Student: The binder covers a largely helical surface on a helix-turn-helix protein, where nonpolar side chains lie among polar and charged ones.

The target sequence is MSDELSKVFAALADPTRRDIVARLVIGDATVGELAAPYDMSLQAISKHLKVLEAAGLVSRSRDAQRRPVHLEADVLGTMTDWVQQHQRRAEERMSRLDRVLAEAGRHTPNHSQHRSEGEPS

The starting design, a 66-residue minibinder, is SIEELRTRLETLKLLHWAARINLALLRRRGASEKAIRRAEKNVAVFKQLVHQTKEAIAREERRRAQ

Tutor: Every structure and binding effect we discuss is predicted, and none is measured. Each candidate makes substitutions in the baseline, the best binder so far.

Student: In the binder's first helix, L14 rests against target F9 and L12. How is L14A predicted to fare against the starting design?

Tutor: Far worse. Alanine keeps target F9 but loses L12, which suggests that leucine's length is needed to span this nonpolar patch.

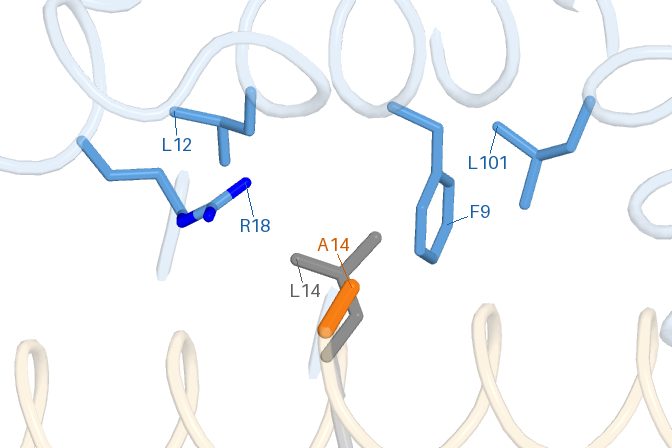
L14A beside target F9, L12 and R18, with the old side chain gray, the new one orange and target residues blue. Throughout, dashed lines are the polar contacts of just the one model drawn; some don't hold up in repeat predictions, and the text doesn't count them.

Student: Binder W17 lies against target L12, R18 and V21. Is W17Q a stronger or weaker binder in the prediction?

Tutor: Much weaker, as modelled. Glutamine hydrogen-bonds to target R18 but gives up L12 and V21. A polar bond probably cannot replace the broad surface of an aromatic ring.

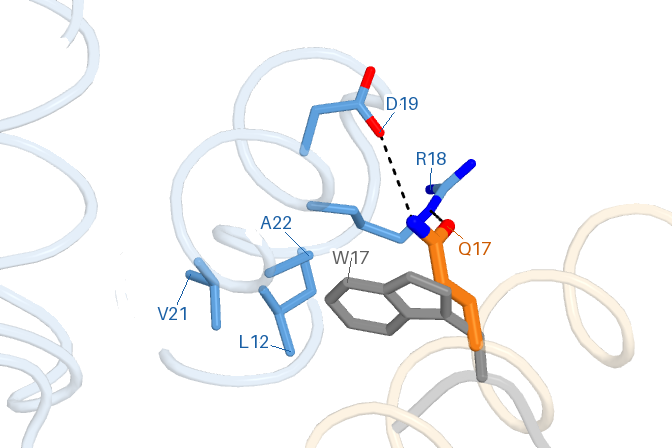
W17Q with target L12, R18 and V21.

Student: Binder N22 touches target L76. Is predicted binding gained or reduced with N22W?

Tutor: A gain is predicted, so N22W enters the baseline. Tryptophan trades target L76 for A73, D74 and G77. That wider coverage may help in this setting, although binder T7 and R8 lose contacts.

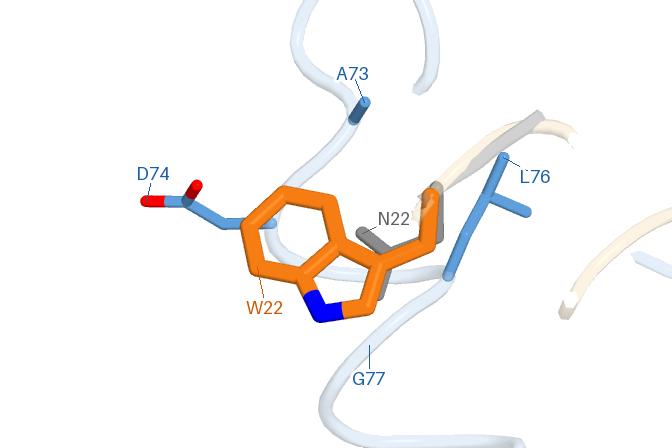
N22W with target A73, D74, L76 and G77.

Student: Binder L15 meets target F9 and V83, while binder R28 leans on target V25 and I26 and hydrogen-bonds to their backbone. Are L15A and R28L together expected to make a better binder?

Tutor: No, the prediction is about the same, and the baseline stays. In a shifted pose, alanine keeps target V83 and leucine keeps V25. New contacts, including binder A18 with target M79, may offset the losses.

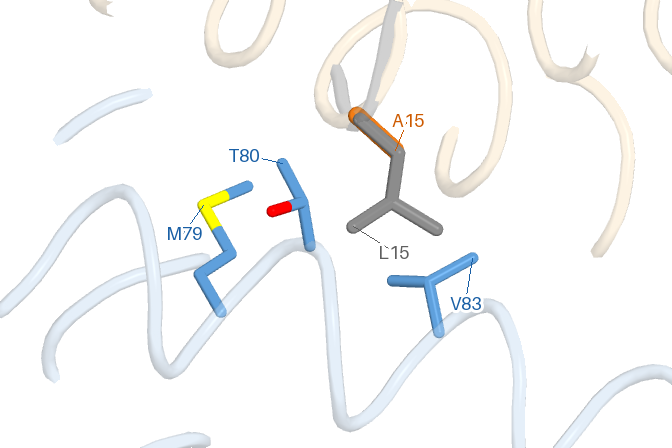
L15A near target M79, T80 and V83, with the old binder laid onto the new pose.

Student: Binder L14 and W17 together cover target F9, L12, R18 and V21. Does pairing L14S with W17D favour or disfavour computed binding?

Tutor: It strongly disfavours computed binding. No reliable pose emerges, so the new contacts are unknown. Small polar or charged groups are presumably poor cover for this mostly nonpolar patch.

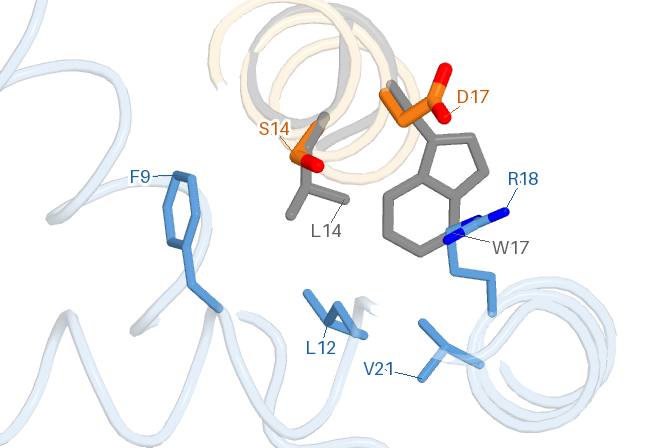
L14S and W17D laid onto the earlier pose, near target F9, L12, R18 and V21.

Student: Next come W17S and I21F. Binder W17 contacts target L12, R18 and V21, and binder I21 contacts target A22, V25 and L76. How does this candidate fare?

Tutor: It is predicted to fare far worse, and its placement is uncertain. Losing the ring at binder position 17 could be enough, so I21F cannot be judged separately.

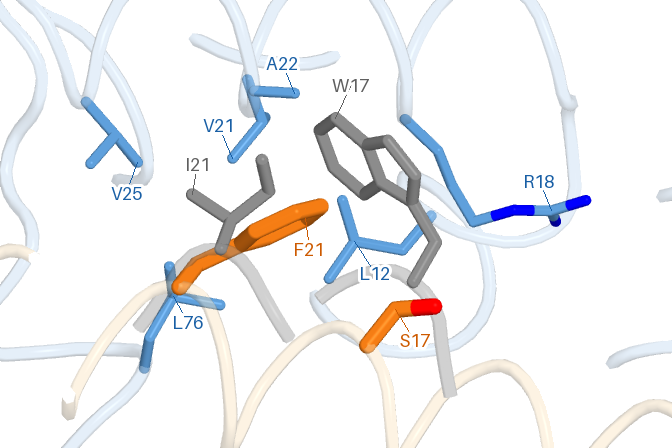
W17S and I21F with target L12, R18, V21, A22, V25 and L76.

Student: Binder L15 touches target F9 and V83, and binder R28 holds target V25 and I26. In the second helix, binder R38 forms a salt bridge with target D81. Is a candidate with L15V, R28K and R38D modelled as stronger or weaker?

Tutor: Far weaker in the model, with a shifted pose. Valine keeps both partners and lysine keeps the backbone bonds, but the salt bridge goes. Aspartate may repel target D81, though any of the substitutions could contribute.

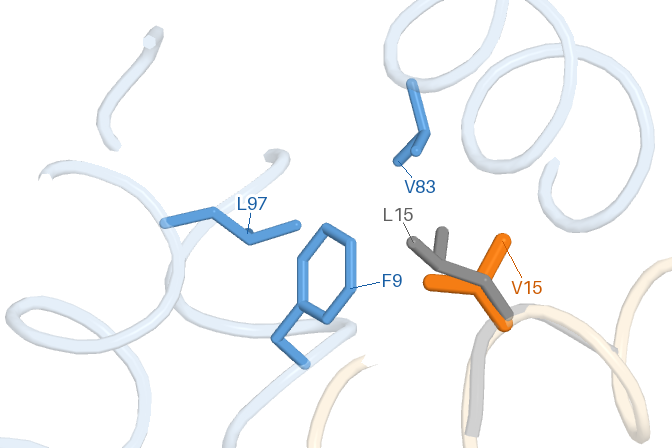
L15V near target F9, V83 and L97, with the old binder laid onto the new pose.

Student: W17H changes the ring lying on target L12, R18 and V21, and R28L replaces the arginine bonded to target V25 and I26. Is expected binding gained or reduced with both?

Tutor: Expected binding is sharply reduced, with no dependable pose. R28L appears earlier in a tolerated pair, so the smaller, more polar histidine ring is the likelier cause.

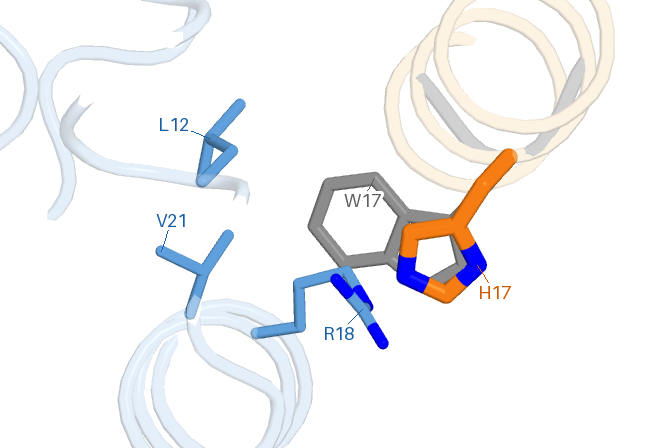
W17H laid onto the earlier pose, near target L12, R18 and V21.

Student: Binder L25 only grazes target V25, L71 and A73, and binder V45 sits against target Q84. Do L25A and V45F make a better binder in the prediction?

Tutor: Yes, predicted binding improves, and both are carried forward. Alanine still brushes target V25 and A73, while phenylalanine reaches Q87 as well as Q84. A ring can lie along glutamine side chains, which may explain the gain, but neither substitution is tried alone.

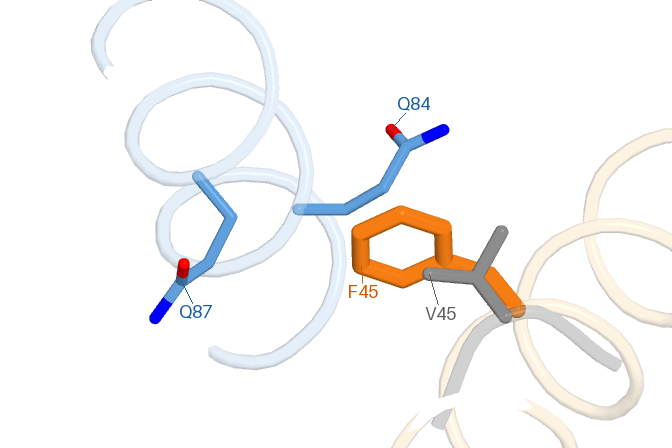
V45F with target Q84 and Q87.

Student: Binder R8 now has no steady partner, A24 skims target V25, and binder R28 bonds to the backbone of target V25 and I26. Do R8I, A24K and R28K favour or disfavour modelled binding?

Tutor: Neither, as modelled, so they are not kept. Isoleucine finds no partner, binder K24 still only skims target V25, and binder K28 retains target I26. The interface probably changes too little to matter.

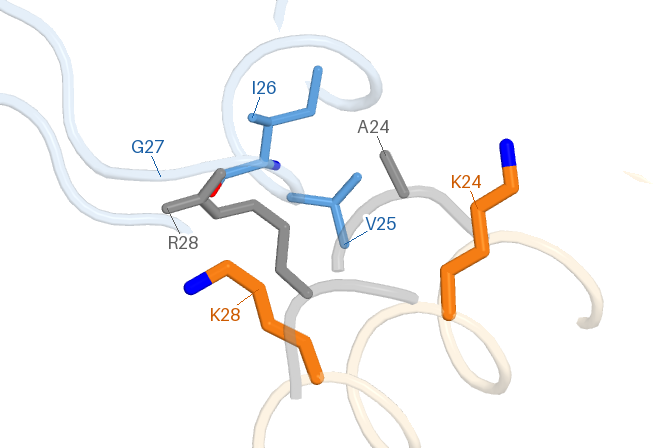
R28K and A24K with target V25, I26 and G27.

Student: R38N replaces the arginine paired with target D81. How does it fare against the baseline?

Tutor: About equally in the prediction, and R38 stays. Asparagine makes no lasting contact, so the salt bridge looks dispensable here. Its loss alone is unlikely to explain the drop in the candidate containing R38D.

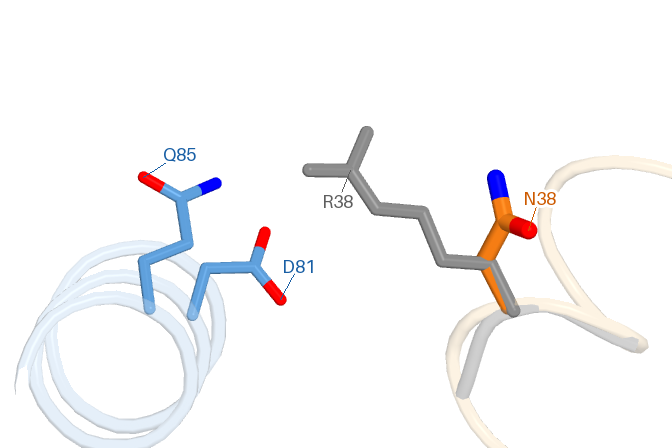
R38N with target D81 and Q85.

Student: Binder T11 touches target F9, binder R28 bonds to target V25 and I26, and binder Q52 has no regular partner. Are T11M, R28A and Q52Y together computed to be stronger or weaker?

Tutor: Computed binding is on par, and the baseline holds. Methionine keeps target F9, alanine just brushes V25, and tyrosine finds no stable contact. The arginine's backbone bonds seem to add little.

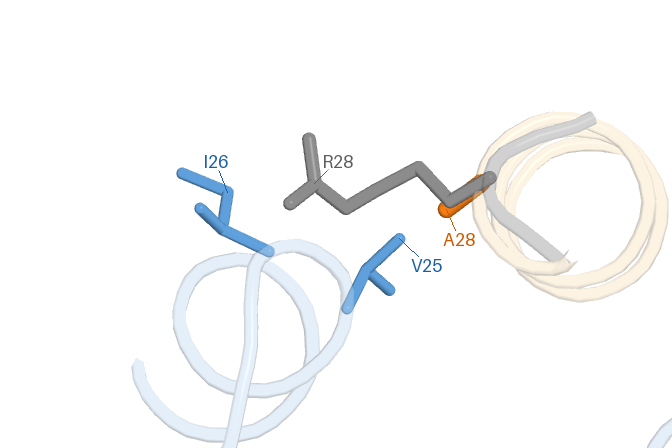
R28A with target V25 and I26.

Student: Binder R29 forms a salt bridge with target D74, while binder L49 has no consistent contact. Is predicted binding gained or reduced with R29S and L49F?

Tutor: Neither; the prediction is essentially unchanged, and so is the baseline. The pose moves, serine loses the bridge, and phenylalanine meets target M94. These effects may cancel, or both may be small.

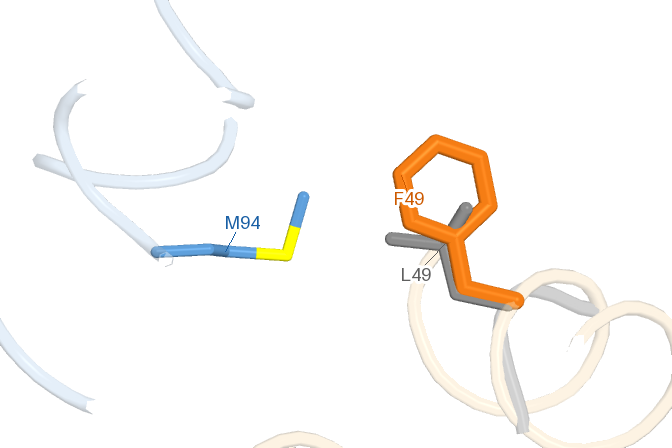
L49F near target M94, with the old binder laid onto the new pose.

Student: Binder F45 lies along target Q84 and Q87, and binder Q52 remains unengaged. Are F45I and Q52M expected to make a better binder?

Tutor: No, expected binding is no different, and neither is adopted. Isoleucine keeps only target Q84, and methionine gains no partner. The ring's reach to target Q87 therefore appears unnecessary.

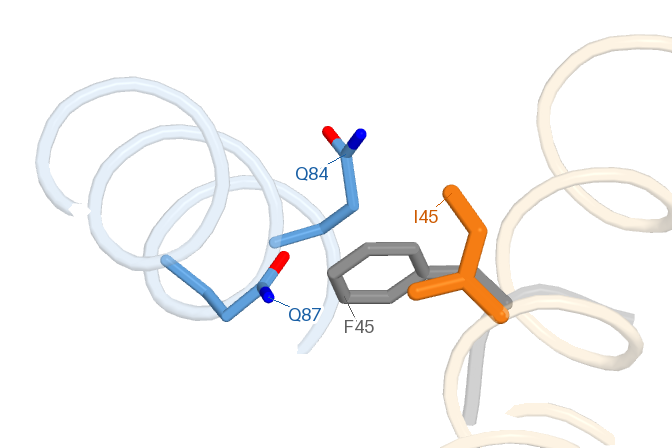
F45I with target Q84 and Q87.

Student: Binder W22 covers target A73, D74 and G77. Does W22N, with Q52M at that unengaged position, favour or disfavour predicted binding?

Tutor: It is predicted to do neither, and W22 stays. Asparagine touches target L76 and G77, while methionine again has no steady contact. The contacts do not explain why reversing an earlier gain costs so little.

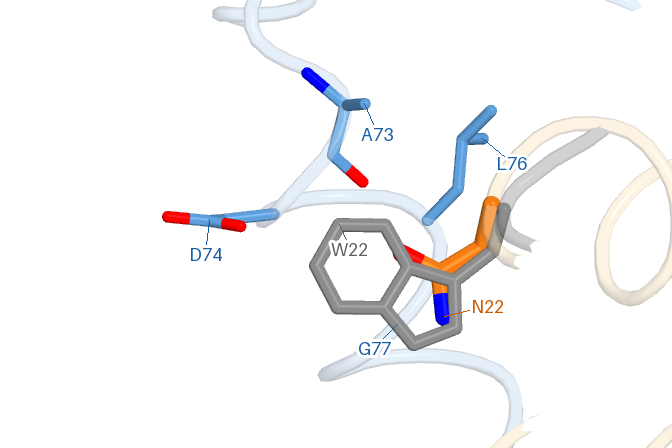
W22N with target A73, D74, L76 and G77.

Student: Binder T11 meets target F9, binder A18 hardly reaches target L76, M79 and T80, and binder N42 hydrogen-bonds to target D81. How do T11W, A18M and N42K fare together?

Tutor: They are predicted to fare better, and all join the baseline. Tryptophan keeps target F9, and methionine nestles among target V8, F9, L12, L76 and T80. Lysine forms a salt bridge with target D81, hydrogen-bonds to T80 and the G77 backbone, and rests against Q84. Filling nonpolar space and pairing charges could both help, but their shares cannot be separated.

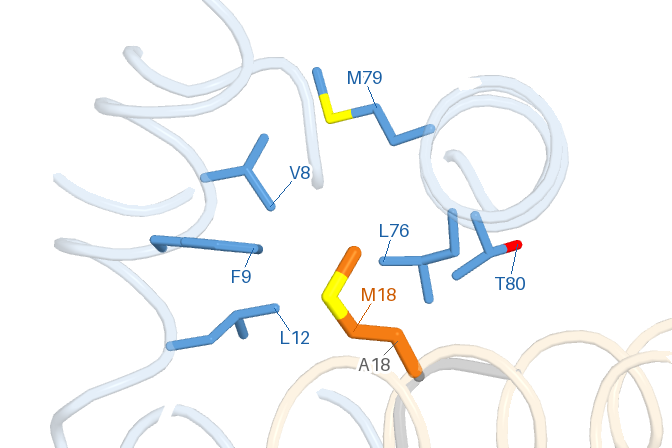
A18M with target V8, F9, L12, L76, M79 and T80.

Student: Binder R28 leans on target V25 and I26 and bonds to the I26 backbone. Is R28D modelled as stronger or weaker?

Tutor: Modelled binding is about level, so R28 remains. Aspartate makes only glancing contact with both residues. Tolerance of a reversed charge suggests that this position contributes little.

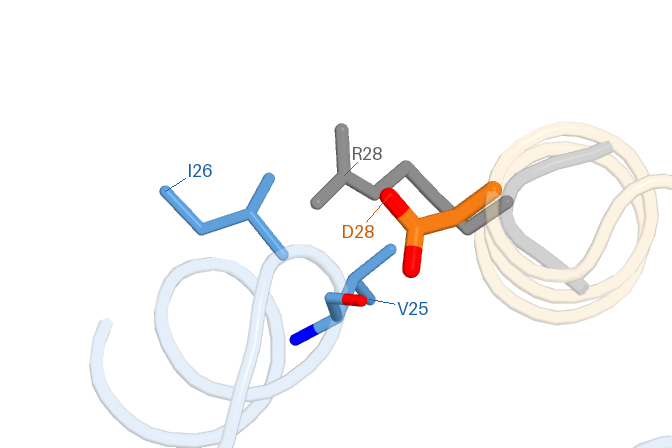
R28D with target V25 and I26.

Student: Binder L15 touches target F9 and V83, binder M18 spans target V8, F9, L12, L76 and T80, and binder A25 grazes target V25 and A73. Is computed binding gained or reduced with L15M, M18L and A25L?

Tutor: Computed binding is greatly reduced, and the pose shifts. Binder M15 keeps the same partners and L25 makes firmer contact, but binder L18 reaches only target M79 and T80. Branched leucine may fit less well than flexible methionine, though the other substitutions could share the blame.

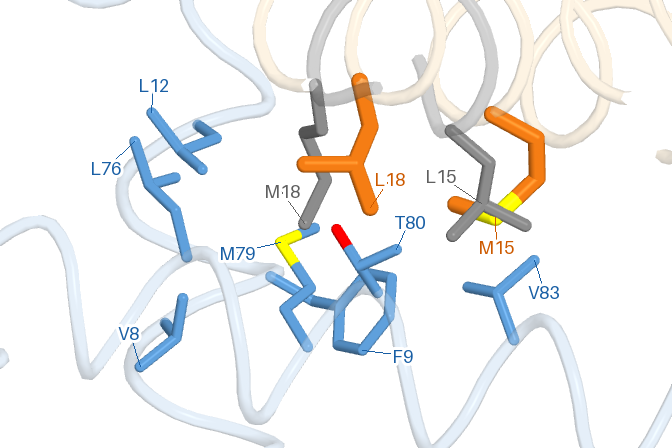
M18L and L15M near target V8, F9, L12, M79, T80 and V83, with the old binder laid onto the new pose.

Student: Binder W11 touches target F9, W17 covers target L12, R18 and V21, and binder W22 covers target A73, D74 and G77. Are W11I, W17F and W22H predicted to make a better binder?

Tutor: No, the prediction is much the same, and none is kept. Isoleucine and phenylalanine preserve the old partners, while histidine retains only target G77. A nonpolar aromatic ring seems sufficient at binder position 17.

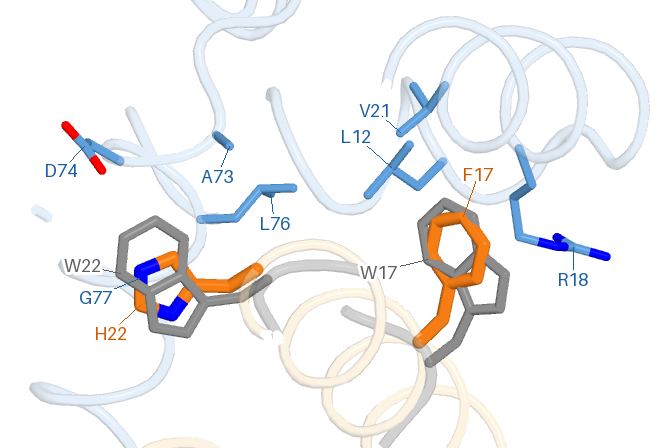
W17F and W22H with target L12, R18, V21, A73, D74 and G77.

Student: Which design is best overall?

Tutor: The one carrying T11W, A18M, N22W, L25A, N42K and V45F. It is predicted to bind far better than the start, with a confidently modelled interface.

Its sequence is SIEELRTRLEWLKLLHWMARIWLAALRRRGASEKAIRRAEKKVAFFKQLVHQTKEAIAREERRRAQ

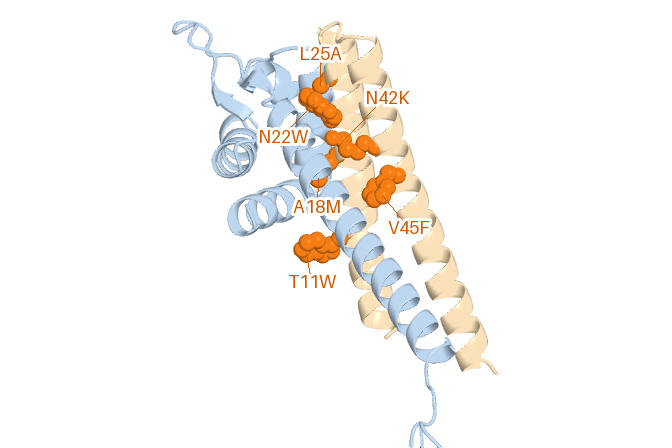
The whole final complex, with the target pale blue, the binder pale orange and side chains that differ from the start as orange spheres.

Student: What does this target want from a binder?

Tutor: The predictions favour nonpolar coverage around target F9, L12 and V21, supplied by leucine at binder position 14 and tryptophan or phenylalanine at 17. They also favour binder M18 reaching toward target V8 and L76, and binder K42 beside target D81, although that evidence comes from combined substitutions. Binder L15, I21 and F46 extend the packing, but their separate contributions are unresolved.

Binder positions 11, 22 and 45 accept several side chains, with tryptophan at 22 helping in one setting, and position 28 is especially tolerant. The predictions argue against shortening binder L14 or putting small or polar residues at 17. Less certainly, they discourage leucine at binder position 18 and a negative charge facing target D81.